Editing a nanobody against a bacterial adenylate kinase

The surface this nanobody covers is made of helices and an adjoining loop, where small nonpolar side chains and exposed backbone lie beside a pair of glutamates. It belongs to adenylate kinase from Bacteria candidate phyla. All structures and outcomes here come from computer prediction, and none has been measured in the laboratory.

Target sequence: MDTHIQTIKTWLGTGSINIFGLPFAGKDTQGRLFANYLEGVLISGGDILRKSQSNLELQRIMAAGEIIPTSLWEEIVVPFLANPEFAQKPLILSEVGRLQGEERIVEKATLATGHPQKAVILLQLTDQEVWNRFDAAQQEGDRGERADDRRDVIQTRLDSYHHKVMPVIEHYRSNGLLIEVDGAQSRQDVTEQIITSLVARAT

Starting nanobody: QVQLQESGGGLVQAGGSLRLSCKASGIILRFYLVTWYRQAPGKERELVALINKDDITWTVDSVKGRFTISRDNVQNTVYLEMNNLKPEDTAVYYCNAALPGTRAVYWGQGTQVTVSS

This is the structural model for those sequences.
Amino acid sequence: MDTHIQTIKTWLGTGSINIFGLPFAGKDTQGRLFANYLEGVLISGGDILRKSQSNLELQRIMAAGEIIPTSLWEEIVVPFLANPEFAQKPLILSEVGRLQGEERIVEKATLATGHPQKAVILLQLTDQEVWNRFDAAQQEGDRGERADDRRDVIQTRLDSYHHKVMPVIEHYRSNGLLIEVDGAQSRQDVTEQIITSLVARAT
Amino acid sequence: QVQLQESGGGLVQAGGSLRLSCKASGIILRFYLVTWYRQAPGKERELVALINKDDITWTVDSVKGRFTISRDNVQNTVYLEMNNLKPEDTAVYYCNAALPGTRAVYWGQGTQVTVSS
């Protein structure tokens, strides 16, 4: 583990790894683990948007439920990634740039700011495995939201994955950046597969 | 003993031009990510333009087509060419240099740009 982590750190430098996953695949958990292991900065699309809350045009678009134009996306992503506090660290991106067209912006922004994207990890589940995990989580009772509202959210995310995220995944596959990982495994086994795959890229 | 010295600011009428310089001593700027920021009174500091060690550049949309960042490695200087200046470009402009993978991050003292209408 420690030798493998050091190998990955040397290969990664200040570069970035972007982690994608279907709902319940554990991308946030793995993102936090690898940010800790690699002494990097964990960044989500939500973090970038929250930093830009003073942008009135962005707030209007988000309130309307509209797609953020790629030019506006670039205007918020580049300054975020250029933060001098990140200069000495790798970045662990949690599904940053998941809509078609945004992947090109992320590639440009990470390269320009000294954090070139060196791998994209996809934590895979079948749709049935997503629903099985959703059902298991519901057994713990209501958490302040109706189960139907949560089911609608998950269905929307699955639909978005298949229609909007998959073209981005295919882009990364065609460029040789994609690492596919079986998300149905235990958390520890997912972590080990990610480590093994990253070591293979580093050697 | 690292220093970044900004110069080239001043008062200019709308539509005018200025060229800002960020000259370094104690480091070799061609290895650094060099970024121009600006901060208007009462506003947060914002990134305006950057140039990395591979000469990849970026400028914020509000100044795209009007501002150009470049580097002269012989002079160890990064420039911000500012054309067609507008009153909203009025700010203190700061140069930042960061060496990737290290704690080497340096700031200049800033130079005032004032654009009158």

Residues are numbered sequentially along each chain, without an antibody numbering scheme. At the start, the binder's CDR2 loop lays Ile56 against target Leu111 and Ala112, while Asn52 hydrogen bonds to their backbone. Binder Trp58 hydrogen bonds to target Glu74 and lies across Glu75, Val78 and Pro79. In CDR3, Gly101 shares a backbone hydrogen bond with target Ala87, and Arg103 rests against target Gln88. Each mutant carries one edit and is compared with the working design, the best sequence up to that point.

The first mutant has asparagine in place of Thr102 in the binder's CDR3, and it ranks worse than the starting design. The threonine only grazes target Gln88, yet with asparagine the complex cannot be modelled with confidence. So light a contact does not explain the result. Threonine branches next to the backbone and may help shape the loop. The starting sequence remains the working design.

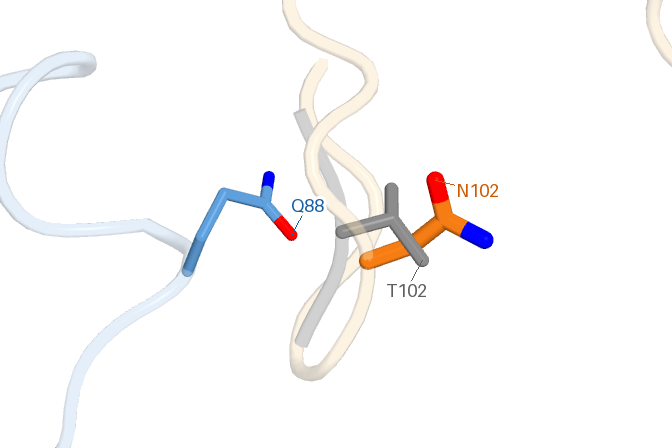
Asparagine in place of binder Thr102 near target Gln88, with the old side chain gray, the new one orange and target residues blue. Only one of the repeated predictions is pictured each time, with dashes for its possible hydrogen bonds; the description keeps to bonds found in a majority of the models.

With methionine in place of Pro100, also in CDR3, predicted binding is greatly improved. The proline just brushes target Thr14 and Ala87, whereas methionine settles against Ala87, Gly114 and His115. Its long, flexible, nonpolar side chain probably fills space that the compact proline ring cannot reach. Elsewhere, binder Lys64 comes near target Lys108, a pairing of like charges that is unlikely to help. This mutant becomes the working design.

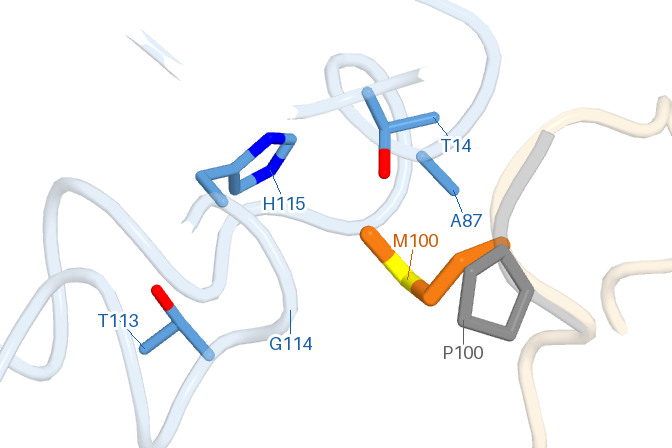
Methionine in place of binder Pro100, with target Thr14, Ala87, Thr113, Gly114 and His115.

Phenylalanine in place of Asn96, at the base of CDR3, leaves predicted binding essentially unchanged. Asparagine hardly reaches target Pro84, while the aromatic ring lies against it, a natural partner for a proline. Binder Tyr37 also gains a hydrogen bond to the backbone of target Ala82, the backbone of binder Thr102 gains one to target Gln88, and the two lysines separate. These apparent gains bring no net advantage, for reasons the contacts do not reveal, and Asn96 stays.

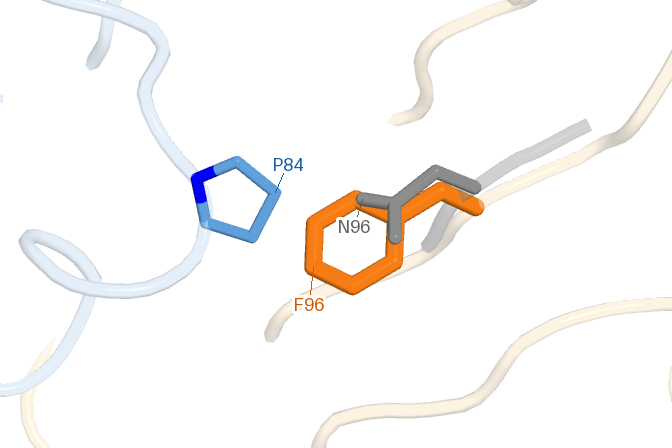
Phenylalanine in place of binder Asn96, beside target Pro84.

Aspartate in place of the same Asn96 is strongly disfavored by the calculation. The faint contact with target Pro84 gives way to a complex whose arrangement is uncertain. Aspartate is nearly the size of asparagine, and the much larger phenylalanine is tolerated, so charge is the likelier problem. A carboxylate would find nothing to pair with on a proline ring. The edit is dropped.

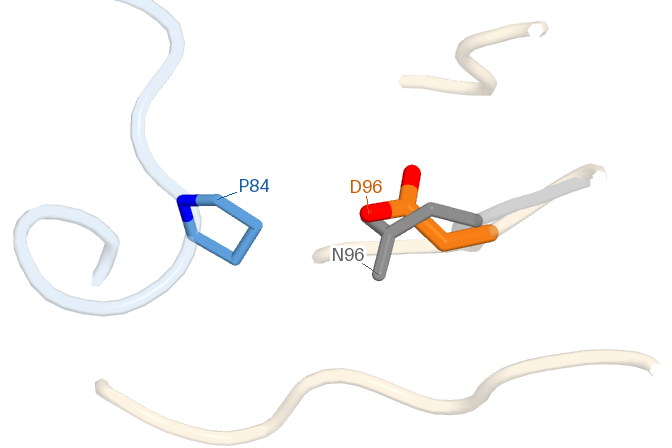
Aspartate in place of binder Asn96 near target Pro84, with the mutant laid onto the earlier design's pose.

A mutant with phenylalanine in place of Thr102 ranks far worse. In the working design, the threonine lightly touches target Ala87 and Gln88. The ring, despite its size, only skims Gln88. Binder Lys64 moves away from target Lys108, with no evident rescue. The added bulk finds no new surface to cover and may disturb the loop, so threonine is retained.

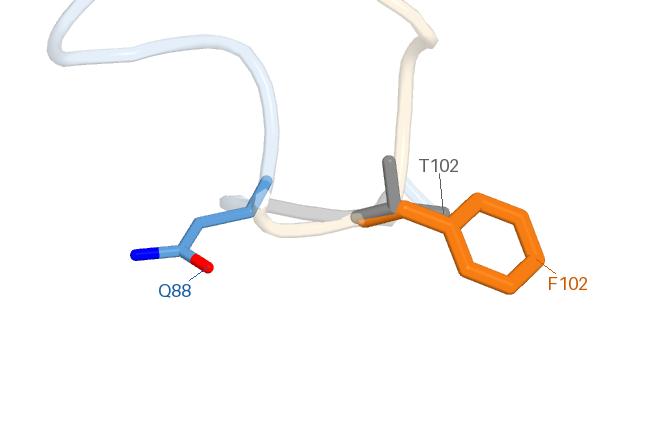
Phenylalanine in place of binder Thr102, near target Gln88.

Asparagine in place of Ala98 in CDR3 is predicted to destabilize the complex. Alanine is at the edge of contact with target Ala87, while asparagine presses against both Ala87 and Pro84, and binder Val60 picks up contact with target Glu75. However, the amide forms no hydrogen bond to the target. One plausible reading is that it gives up water to sit against nonpolar side chains and receives little in return. Ala98 is kept.

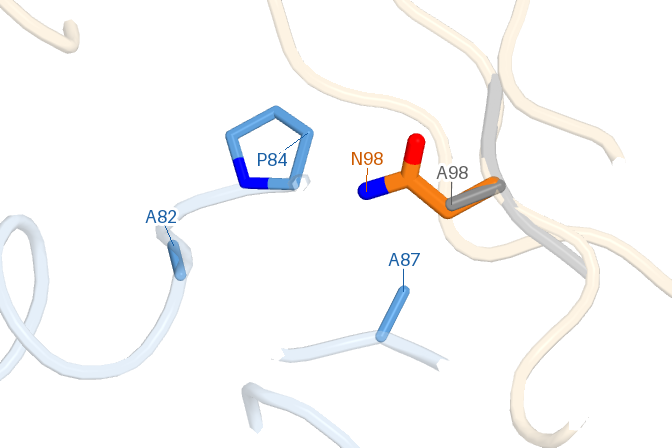
Asparagine in place of binder Ala98, with target Ala82, Pro84 and Ala87.

In CDR2, lysine in place of Ile56 sharply reduces predicted binding. Isoleucine fits against target Leu111 and Ala112, but lysine keeps no lasting hold on the target. Its charged tip probably prefers water to this hydrophobic patch. Binder Val60 again meets target Glu75, which does not make up the difference, and the working design stands.

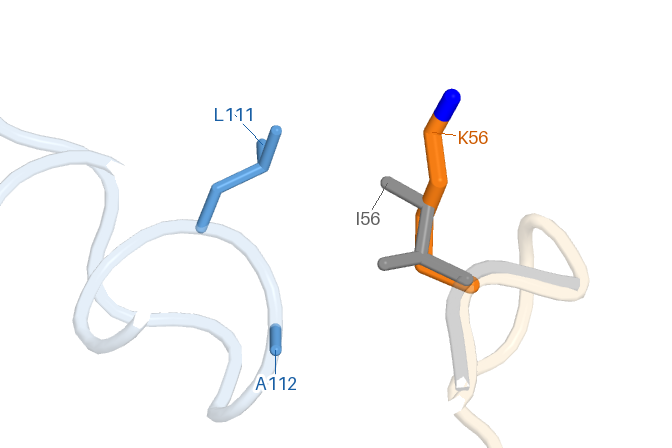
Lysine in place of binder Ile56, with target Leu111 and Ala112.

The opposite charge, aspartate in place of Ile56, also ranks far worse. Where isoleucine covers target Leu111 and Ala112, this mutant has no reliably modelled position on the target. Since both charges fare badly, the likely common cause is the loss of a nonpolar side chain from a nonpolar surface. Isoleucine stays.

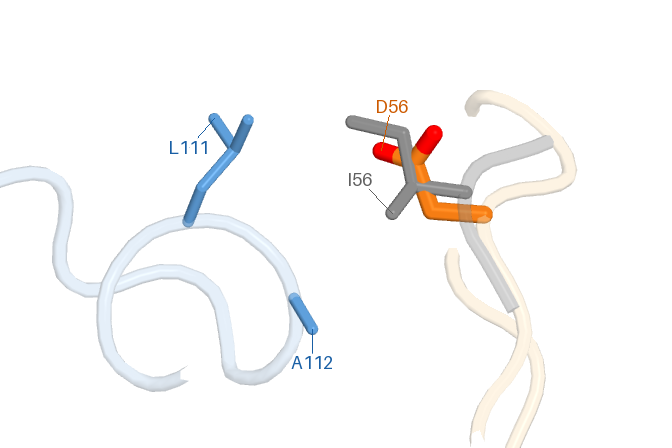
Aspartate in place of binder Ile56, with target Leu111 and Ala112.

Leucine in place of Met100 is strongly disfavored by the calculation. It preserves methionine's contacts with target Ala87 and Gly114 but loses His115, while binder Val60 gains contact with target Glu75. The two side chains are similar in volume and both hydrophobic, but leucine is shorter and forked. Reach and shape therefore seem to matter here, and methionine is retained.

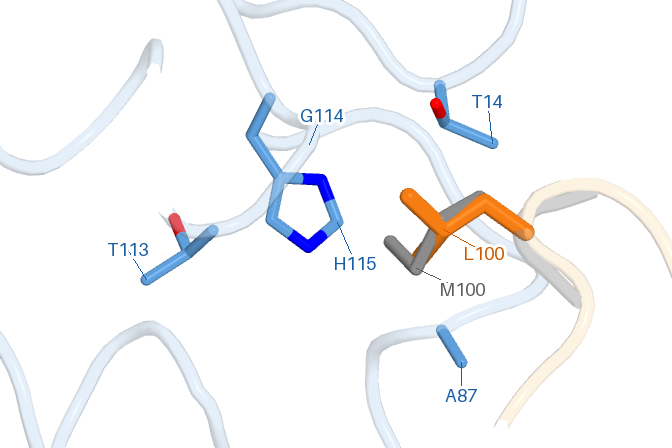
Leucine in place of binder Met100, with target Thr14, Ala87, Thr113, Gly114 and His115.

With tyrosine in place of Met100, predicted binding is again much reduced. Tyrosine keeps the contacts with target Ala87, Gly114 and His115, adds Thr14 and Thr113, and hydrogen bonds to the backbone of Thr113. The contacts alone do not account for this outcome, and they show that reaching His115 is not sufficient. A rigid ring may be harder to accommodate than methionine's slender chain. The edit is set aside.

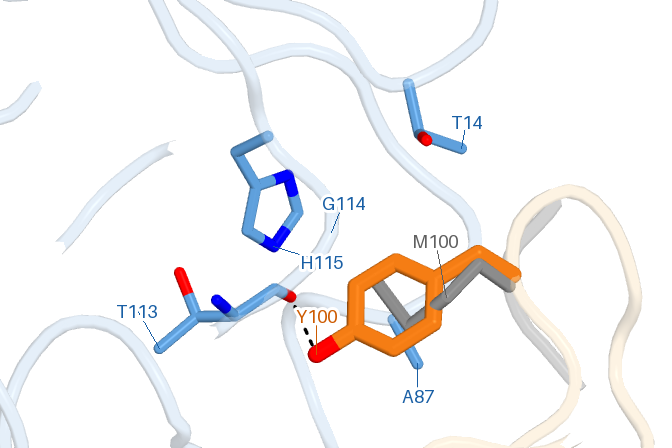
Tyrosine in place of binder Met100, with target Thr14, Ala87, Thr113, Gly114 and His115.

Methionine in place of Gly101 is predicted to destabilize the complex severely. Glycine brings the binder's backbone close enough to hydrogen bond with that of target Ala87, and with methionine no trustworthy arrangement emerges. Glycine needs little room and can adopt backbone angles that other residues resist, and either property could matter here. It remains in the working design.

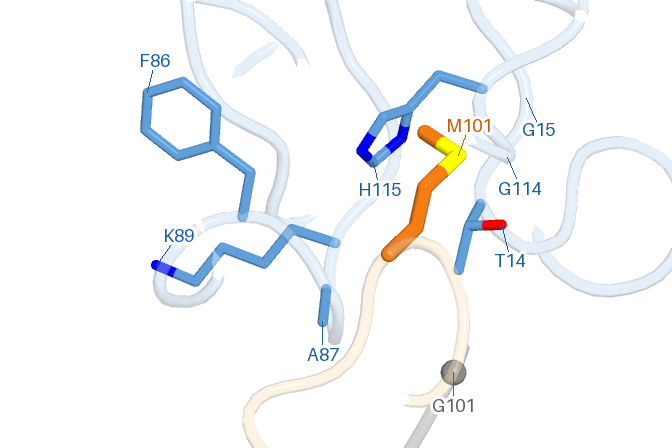
Methionine in place of binder Gly101 near target Thr14, Ala87, Gly114 and His115, with the mutant laid onto the earlier design's pose.

Leucine in place of Thr102 ranks far worse. The threonine's slight contacts with target Ala87 and Gln88 are replaced by a complex that cannot be placed with any certainty. Polar, aromatic and aliphatic replacements have now all been disfavored, and each is larger than threonine and lacks its branch next to the backbone. This suggests a role in loop shape, although it does not prove one. Thr102 is kept.

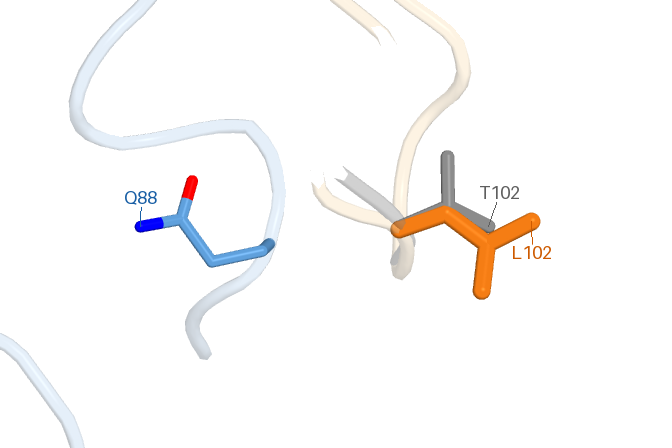
Leucine in place of binder Thr102, near target Gln88.

Lysine in place of Arg103 in CDR3 is favored by the calculation. In the working design, arginine makes only glancing contact with target Gln88. Lysine lies against that residue, and its backbone forms a hydrogen bond to it. The positive charge is conserved, so the benefit may come from a slimmer side chain that lets the loop sit closer. This mutant, carrying both Met100 and Lys103, becomes the working design.

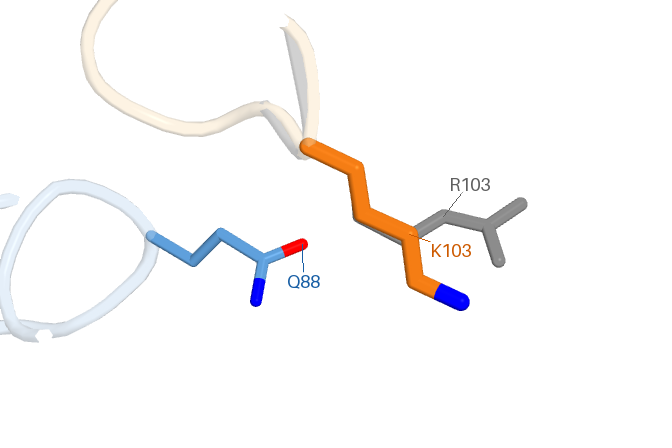
Lysine in place of binder Arg103, beside target Gln88.

Valine in place of Ile56 ranks about level with the working design. It is one carbon smaller but covers target Leu111 and Ala112 as isoleucine does. Set beside lysine and aspartate, this supports the inference that the patch needs a nonpolar partner and allows some latitude in size. With no clear gain, Ile56 stays.

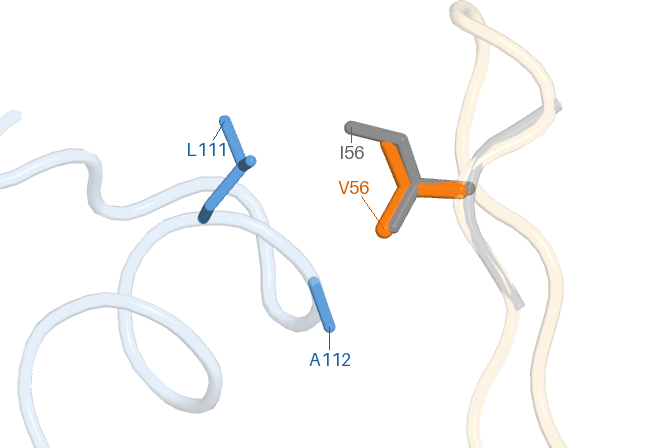
Valine in place of binder Ile56, with target Leu111 and Ala112.

With asparagine in place of Gly101, predicted binding is greatly reduced. The backbone hydrogen bond to target Ala87 survives, and the new side chain adds contact with target Thr14, so no lost contact explains the drop. Together with the methionine result, it suggests that a side chain here crowds the interface or strains the loop. Glycine is retained.

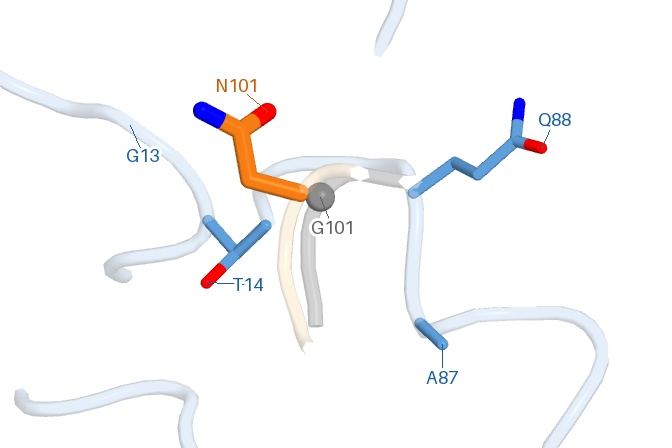
Asparagine in place of binder Gly101, with target Gly13, Thr14, Ala87 and Gln88.

Proline in place of Met100, which restores the starting residue, ranks far worse. Methionine's contacts with target Ala87, Gly114 and His115 shrink to a light touch on Thr14 and Ala87, and a new contact between binder Val105 and target Pro84 does not compensate. Methionine's predicted advantage thus holds with Lys103 present, and the working design keeps it.

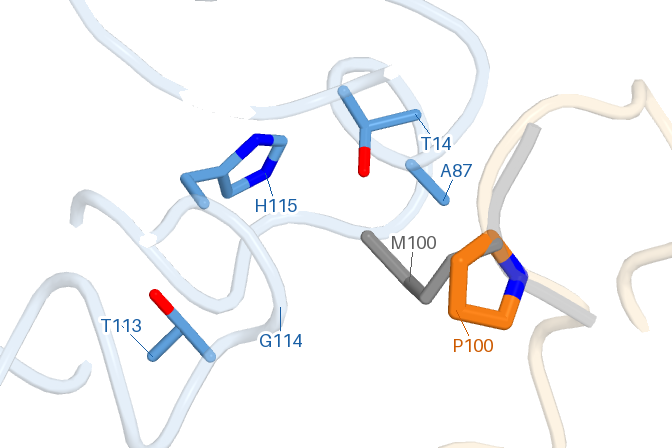
Proline in place of binder Met100, with target Thr14, Ala87, Thr113, Gly114 and His115.

The best design overall has methionine in place of Pro100 and lysine in place of Arg103. It ranks far better than the start, and its interface is predicted with confidence.

Final nanobody: QVQLQESGGGLVQAGGSLRLSCKASGIILRFYLVTWYRQAPGKERELVALINKDDITWTVDSVKGRFTISRDNVQNTVYLEMNNLKPEDTAVYYCNAALMGTKAVYWGQGTQVTVSS

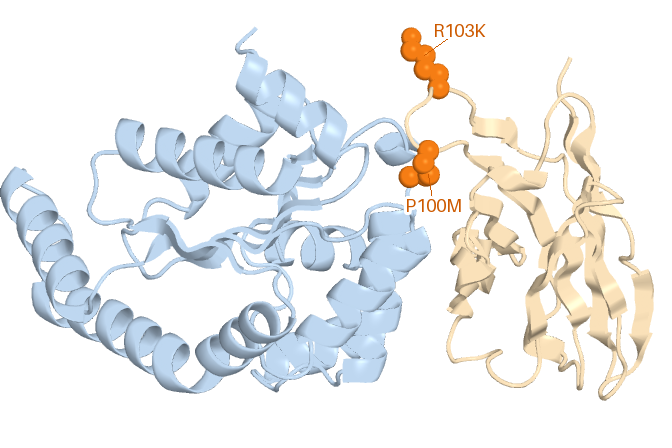
The whole final complex, with the target pale blue, the binder pale orange and the side chains of binder Met100 and Lys103 as orange spheres.

Against this target, the predictions favor a closely fitted CDR3. Binder position 100 does best with flexible, unbranched methionine against target Ala87, Gly114 and His115. Glycine is preferred at 101, where the backbone bonds to target Ala87, along with threonine at 102 and lysine at 103 against target Gln88. In CDR2, position 56 calls for a branched nonpolar side chain, isoleucine or valine, over target Leu111 and Ala112. Binder Leu33, Leu47, Leu50, Asn52, Trp58 and Asp61 supply the rest of the modelled contact, but they are never edited, so their preferences remain untested.

The predictions argue against charge at binder position 56, aspartate at 96, asparagine at 98, larger residues at 101 and 102, and proline, leucine or tyrosine at 100. Extra contacts are not enough by themselves: on this surface, the calculation appears to reward side chains whose shape and polarity suit the spot they occupy.